User: A tryptophan sits in a helix of the site I'm studying, among leucines, valines and a few polar side chains. The target is a protein-tyrosine phosphatase from a Mucoromycota fungus, possibly just one domain, and the binder is a nanobody.

Target sequence: MSASWSPSPLIPPFRFGTVEHEVYRGAYPKQRNLRYLKRLKLKTILSLIPDAPDAIFQGFCAQQGIRSIHLPVDKVKDNVPLTYNRAVEAVQVIIDQENLPIYIHCLDGASVTGLVVCCLRKLQTWSVPSAMGEFLR

Starting nanobody: QVQLVESGGGLVQPGGSLRLSCAASGFTSPPLAMNWYRQVPGQGLEWVTSILLGGRAYYADSVKGRFTVSRDNPKSTVSLQMNSLKPEDTGVYYCMALGGILSLDPHWGQGTQVTVSS

Modelled complex:
């Protein structure tokens, strides 16, 4: 088939999105997503998952010079206080410009990652209205 | 039950200084941010300064260089040193904590009056 000569498409991680300039979110990346992530020229990948990222993922980070940060979170939803504390730690990583560009993820790219984004938006709304401009400049 | 109690307000002449304190209690973890807002006569609520959990501080342009915020997480207090006070700094100063429980809602203190007048 002539289609076999085409380059493979770039496949973003499930629920991939841009939170803001140089801040990206999504699910735990599969091997097929790594070419897409490479194009983002990431400095940091922040993993909010129960166990350390797998060897393929860590090898990718090492090859690309990407800092891999793991903030362990529990799979069990009844550990909400731990998950909130990790979300606070994640926000502190995101607002440090030395870590940008950054990819933030959990397993499914929804619940835990969504909480992190919610925390960031609350901070921007109430606590540092001009900070993102100053932070990003 | 979360509580924020401001203190240190008062009457001061232009060019003077005041130090405000905010004592926080009832939080299950340190808030993401501790904030000072003020209600200036004839205006709405105005953001003054924030200090994040890691100690990084941000200031409104109108107070930069004159105000310094600090945070003592072990004592659950935040302070605002206000120098070179002007009549336009007159208002009710509110401490606000963002987070620190399982909700992301702001938690407000009762306010303390600052009056800058001859």
């Amino acid at each position: 088939m002539s289609a076999s000569w085409s380059p493979s498409p770039l496949i973003p991680p499930f629920r991939f999105g841009t939170v803001e300039h140089e801040v990206y979110r999504g699910a735990y990346p599969k091997q097929r997503n790594l070419r897409y992530l490479k194009r983002l020229k990431l400095k940091t990948i922040l993993s909010l998952i129960p166990d350390a990222p797998d060897a393929i993922f860590q090898g990718f980070c090492a090859q690309q010079g990407i800092r891999s940060i793991h903030l362990p979170v529990d799979k069990v939803k009844d550990n909400v206080p731990l998950t909130y504390n990790r979300a606070v730690e994640a926000v502190q990583v995101i607002i440090d410009q030395e870590n940008l560009p950054i990819y933030i993820h959990c397993l499914d790219g929804a619940s835990v990652t969504g909480l992190v984004v919610c925390c960031l938006r609350k901070l921007q709304t109430w606590s540092v209205p001009s900070a993102m401009g100053e932070f990003l400049r | 039950q979360v509580q924020l109690v401001e203190s240190g307000g008062g009457l001061v002449q232009p060019g003077g200084s005041l130090r405000l304190s905010c004592a926080a209690s009832g939080f299950t973890s340190p808030p993401l941010a501790m904030n000072w807002y003020r209600q200036v006569p004839g205006q709405g609520l105005e953001w003054v300064t924030s200090i994040l959990l890691g100690g990084r501080a941000y200031y409104a342009d109108s107070v930069k260089g004159r105000f310094t915020v600090s945070r003592d997480n072990p004592k659950s207090t935040v302070s605002l040193q206000m120098n070179s006070l002007k009549p336009e700094d007159t208002g009710v100063y509110y401490c606000m904590a963002l987070g620190g429980i399982l909700s992301l809602d702001p938690h407000w203190g009762q306010g303390t009056q600052v009056t800058v007048s001859s």

How do they meet?

Reply: Every structure and binding outcome here comes from a prediction model, not from measurement. Numbering runs sequentially along each chain, without an antibody scheme.

That tryptophan is the target's W126. The binder surrounds it with M96, L98 and P106 from CDR3 and framework W108, while Y37 hydrogen-bonds to its backbone. Next door, target S127 forms hydrogen bonds with binder N35, W47 and S50. Other CDR residues reach a largely nonpolar helical surface that includes target Y84, V88 and L123.

User: What happens in the first round, with Y58A in the binder's CDR2?

Reply: Predicted affinity falls sharply. Y58 rests against target V128, and with alanine the model finds no reliable binding arrangement. A methyl group probably cannot cover the surface that the aromatic ring does. The starting nanobody remains the best design so far.

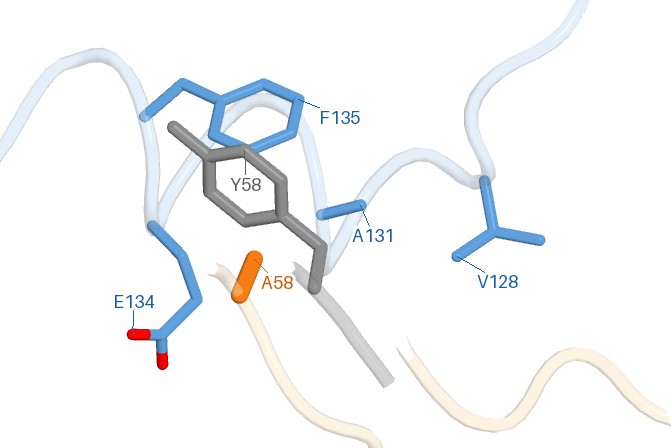
Binder edit Y58A near target V128 and F135, with the old side chain gray, the new one orange and target residues blue. Here and below, any dashes link polar atoms that lie close in one sampled model; the discussion ignores those that don't recur across predictions.

User: What about L104P, in CDR3?

Reply: It is predicted to be very harmful and is dropped. L104 nestles against target Y84, C119 and the side chain of K122, and the proline variant has no dependable placement. Proline is shorter and constrains the backbone, so it may both vacate this spot and distort the loop.

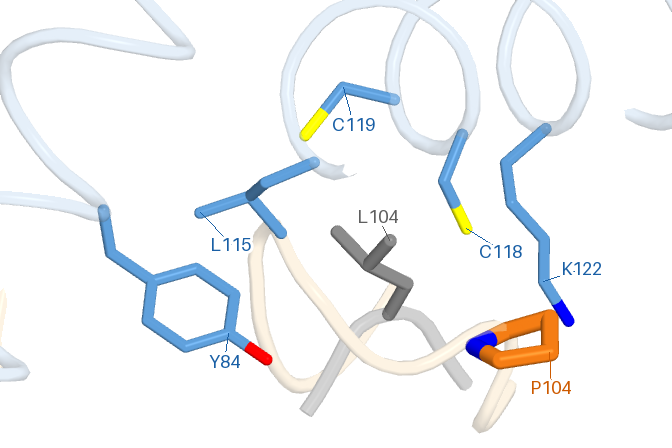
L104P overlaid on the earlier design's pose, with target Y84, C119 and K122.

User: And L104R?

Reply: Predicted affinity is again far lower, so leucine stays. No convincing complex emerges. Arginine has plenty of reach, but it would bring a positive charge into mostly nonpolar surroundings beside target K122, which is also positive.

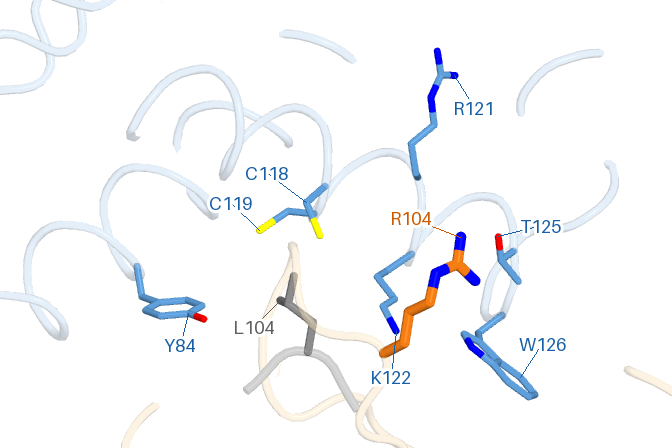
L104R overlaid on the earlier design's pose, with target Y84, R121 and K122.

User: How does P30L, in CDR1, fare?

Reply: This edit is expected to enhance affinity. P30 has no consistent contact with the target, whereas L30 makes a backbone hydrogen bond with target Y84. Replacing proline frees a backbone NH and loosens the loop, which may let CDR1 settle against the helix. Binder W47 loses its hydrogen bond and side-chain contact with target S127, but P30L still gives the best design so far and is carried forward.

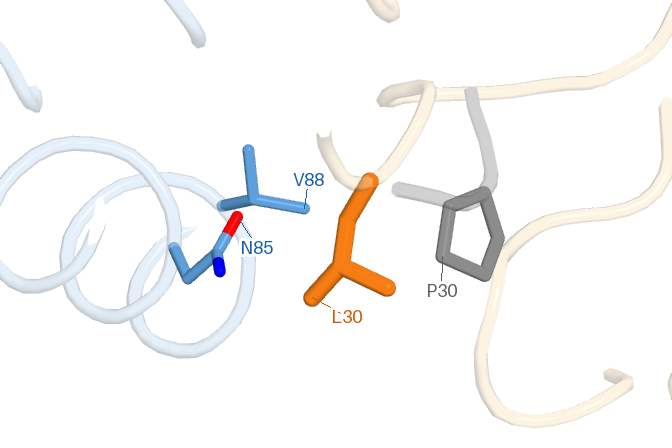
P30L beside target N85 and V88.

User: What does R56M, in CDR2, do on that background?

Reply: It is predicted to be harmless, with no real gain. R56 only grazes target D96, while methionine lies against target I95. Giving up a marginal contact with an acid for a nonpolar one appears to be an even trade, and arginine is retained.

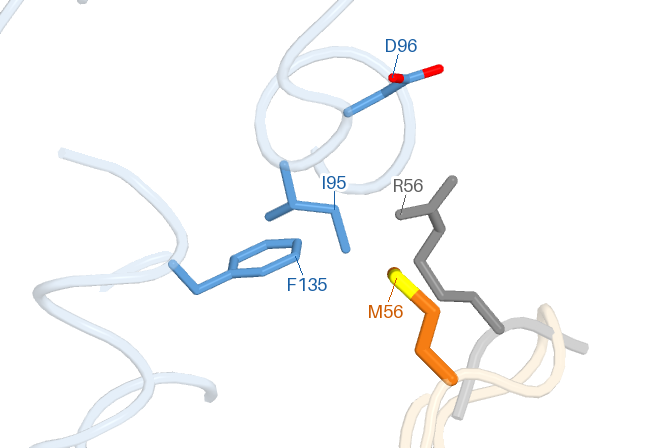
R56M near target I95 and D96.

User: How about L104F?

Reply: Predicted affinity drops steeply. In the best design so far, L104 touches target C118 as well as Y84, C119 and K122, but with phenylalanine the binder cannot be placed with confidence. Being hydrophobic is apparently not enough: a broad, rigid ring may not fit where a branched leucine does. The edit is discarded.

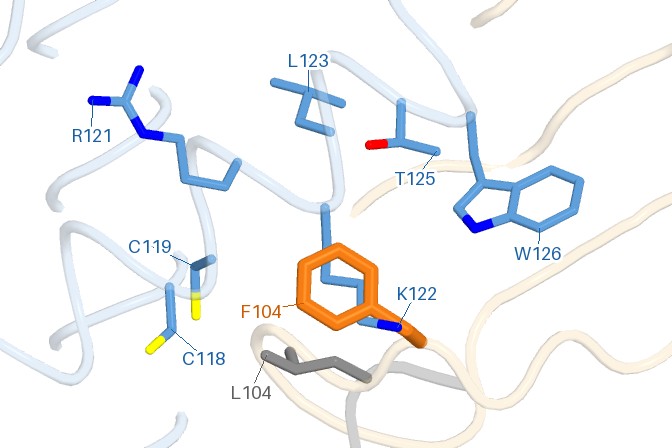
L104F overlaid on the earlier design's pose, with target C118, C119 and K122.

User: And L104S?

Reply: It is expected to reduce affinity greatly and is not kept. The model again settles on no trustworthy pose. Serine is small and polar, and would probably leave the space by target Y84 and the cysteines unfilled. Together, the edits at binder position 104 suggest a need for both leucine's shape and its nonpolar character.

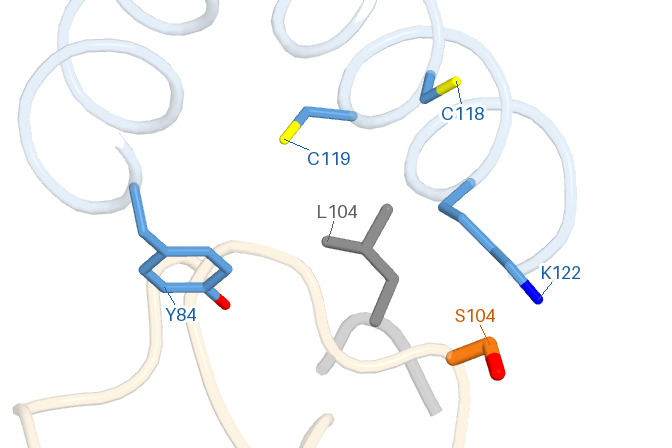
L104S overlaid on the earlier design's pose, with target Y84, C118 and C119.

User: What comes of L52Q, in CDR2?

Reply: Predicted affinity is much lower, so L52 stays. It sits against target I95 and L123, and the glutamine variant has no well-defined binding mode. Glutamine is similar in size, but those hydrocarbon side chains offer its amide no hydrogen bonds to replace the ones it makes with water.

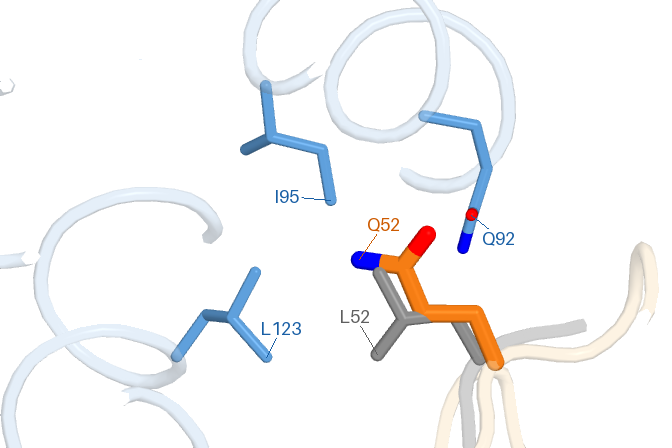
L52Q overlaid on the earlier design's pose, with target Q92, I95 and L123.

User: What about A33F, in CDR1?

Reply: The edit is predicted to be strongly harmful and is set aside. A33 just brushes target L123 and S127, and phenylalanine leaves the binder's position uncertain. A light contact need not mean spare room, and the ring is probably too big for the gap.

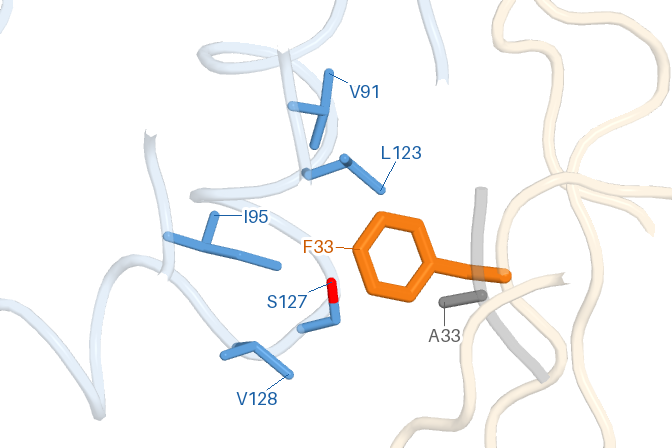
A33F with target V91, L123 and S127.

User: Does L30M change anything?

Reply: Predicted affinity is essentially unchanged. The backbone hydrogen bond from L30 to target Y84 disappears, and methionine only skims Y84, N85 and V88, while binder W47 regains contact with target S127. That particular hydrogen bond therefore seems dispensable, or its loss is offset. Leucine is retained.

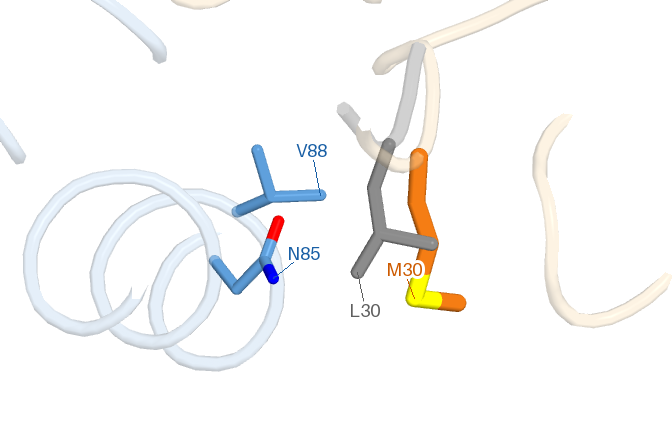
L30M beside target N85 and V88.

User: How does S50P do, at the start of CDR2?

Reply: Predicted affinity falls a long way, and the edit is rejected. S50 lies against target S127 and hydrogen-bonds to its backbone, whereas the proline variant yields no credible complex. Proline has no hydroxyl and may also disturb the binder's β-strand, and this round cannot separate those effects.

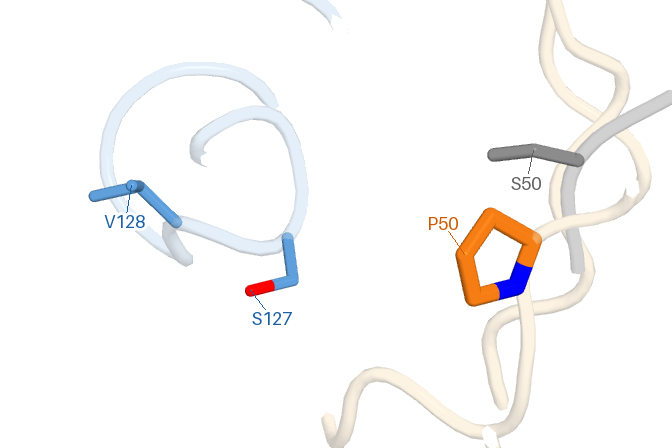
S50P next to target S127 and V128.

User: And A33S?

Reply: Predicted affinity rises. Where alanine makes only slight contact with target L123 and S127, serine forms a hydrogen bond to S127. It adds just a hydroxyl, which plausibly suits a tight space with a polar partner.

Elsewhere, binder L30 meets target V88, W47 returns to S127, and R56 hydrogen-bonds to the backbone of I95, while binder L32 loses contact with L123. These shifts may contribute too. The best design so far now carries P30L/A33S.

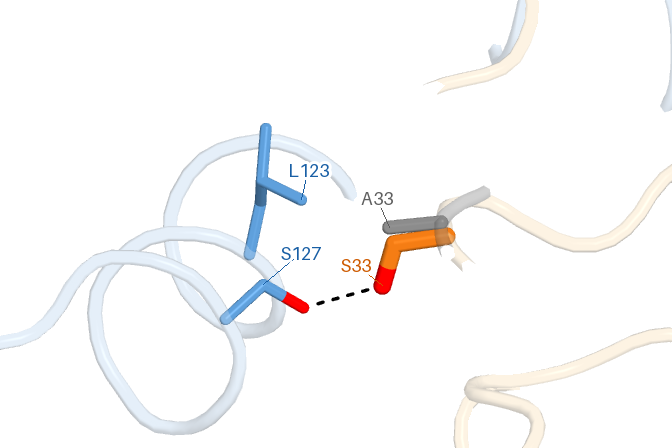
A33S with target L123 and S127.

User: What does L53F, in CDR2, do?

Reply: It is predicted to be helpful. L53 leans on target Q92, and phenylalanine keeps that contact while also reaching V88, a helical turn away. The larger ring seems to cover more of the helix face.

Other contacts rearrange as well. Binder L102 picks up target V80 and a backbone hydrogen bond with Y84, while binder G100 loses its own bond to Y84. Binder S29 also leaves Y84, and L52 leaves target I95. The edit is kept, making P30L/A33S/L53F the best design so far.

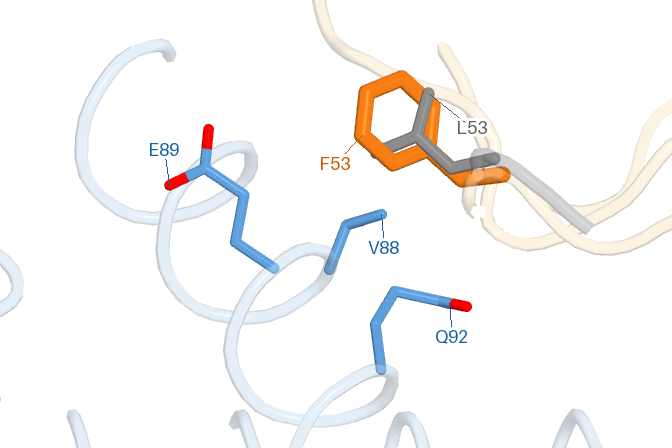
L53F beside target V88, E89 and Q92.

User: What about R56K?

Reply: Predicted affinity holds about level. By now R56 only glances off target I95 and D96, and lysine has just a faint contact with I95. The charge is preserved and little else changes, so the edit is not adopted.

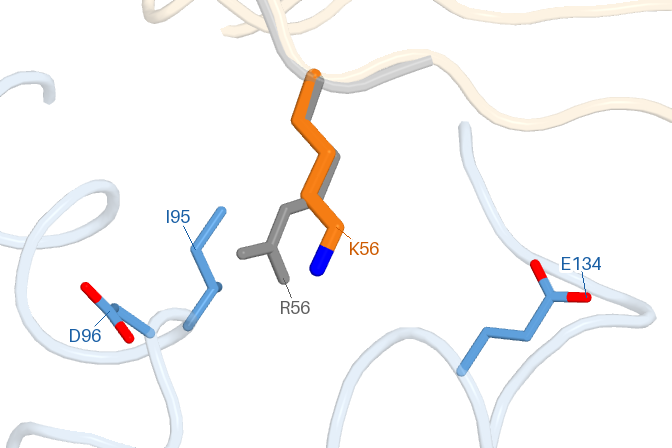
R56K near target I95, D96 and E134.

User: And R56N?

Reply: It too is predicted to be harmless, without improving on arginine, which stays. Asparagine gives up the slight contact with target D96 and hardly reaches I95. Since a short, neutral side chain does as well as a long, charged one, binder position 56 probably contributes little.

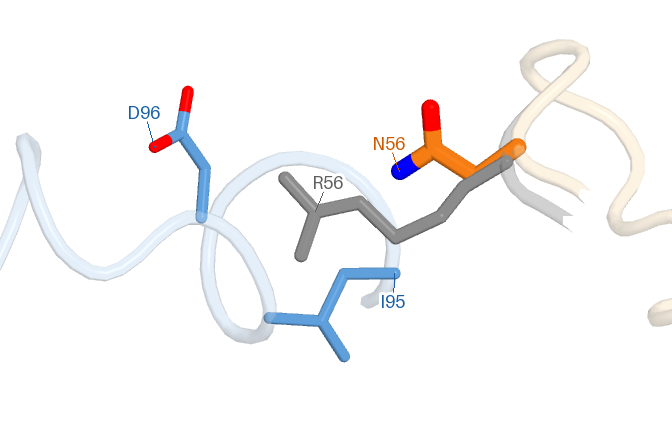
R56N near target I95 and D96.

User: What happens with L30P?

Reply: Predicted affinity is far lower, so leucine stays. In the best design so far, L30 lies against target N85 and V88 and makes a backbone hydrogen bond with N85. Proline keeps the contact with N85 but loses both the bond and V88. Since methionine is tolerated in an earlier round with only weak contacts, proline's restricted backbone may matter as much as any single lost interaction.

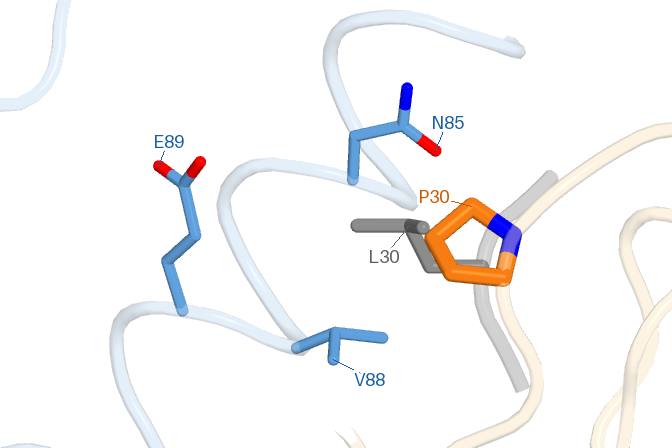
L30P with target N85, V88 and E89.

User: Which design comes out best overall?

Reply: The one carrying P30L/A33S/L53F. Its predicted affinity is much higher than that of the starting nanobody, and its interface is modelled with confidence.

Final nanobody: QVQLVESGGGLVQPGGSLRLSCAASGFTSLPLSMNWYRQVPGQGLEWVTSILFGGRAYYADSVKGRFTVSRDNPKSTVSLQMNSLKPEDTGVYYCMALGGILSLDPHWGQGTQVTVSS

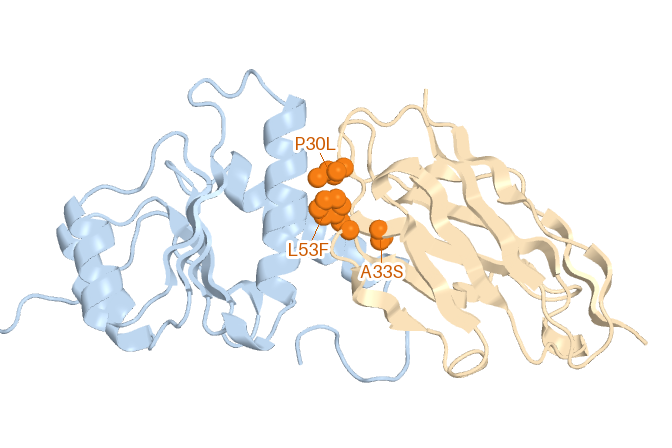
The whole final complex, with the target pale blue, the binder pale orange and side chains that differ from the start as orange spheres.

User: So what does this target want from a binder?

Reply: The predictions favor close-fitting nonpolar side chains around a small polar center. At that center, target S127 hydrogen-bonds with binder S33, N35 and S50, and small hydroxyl-bearing residues suit positions 33 and 50. Beside it, target W126 is held by binder Y37, M96, L98, P106 and W108, although no edit tests those positions.

Around this core, the predictions favor leucine at binder position 104, against target Y84, C118, C119 and K122, and a nonpolar leucine at 52, against L123 and F135. Aromatic rings suit position 58, over target V128 and F135, and position 53, over V88 and Q92. Position 30, by target N85 and V88, does well with leucine, and methionine serves about equally where it is tried. Position 56 accepts varied chemistry.

The changes to avoid are proline at binder positions 30, 50 or 104, a bulky ring at 33 or 104, polar or charged replacements for the leucines at 52 and 104, and trimming Y58 to alanine. All are expected to reduce affinity substantially.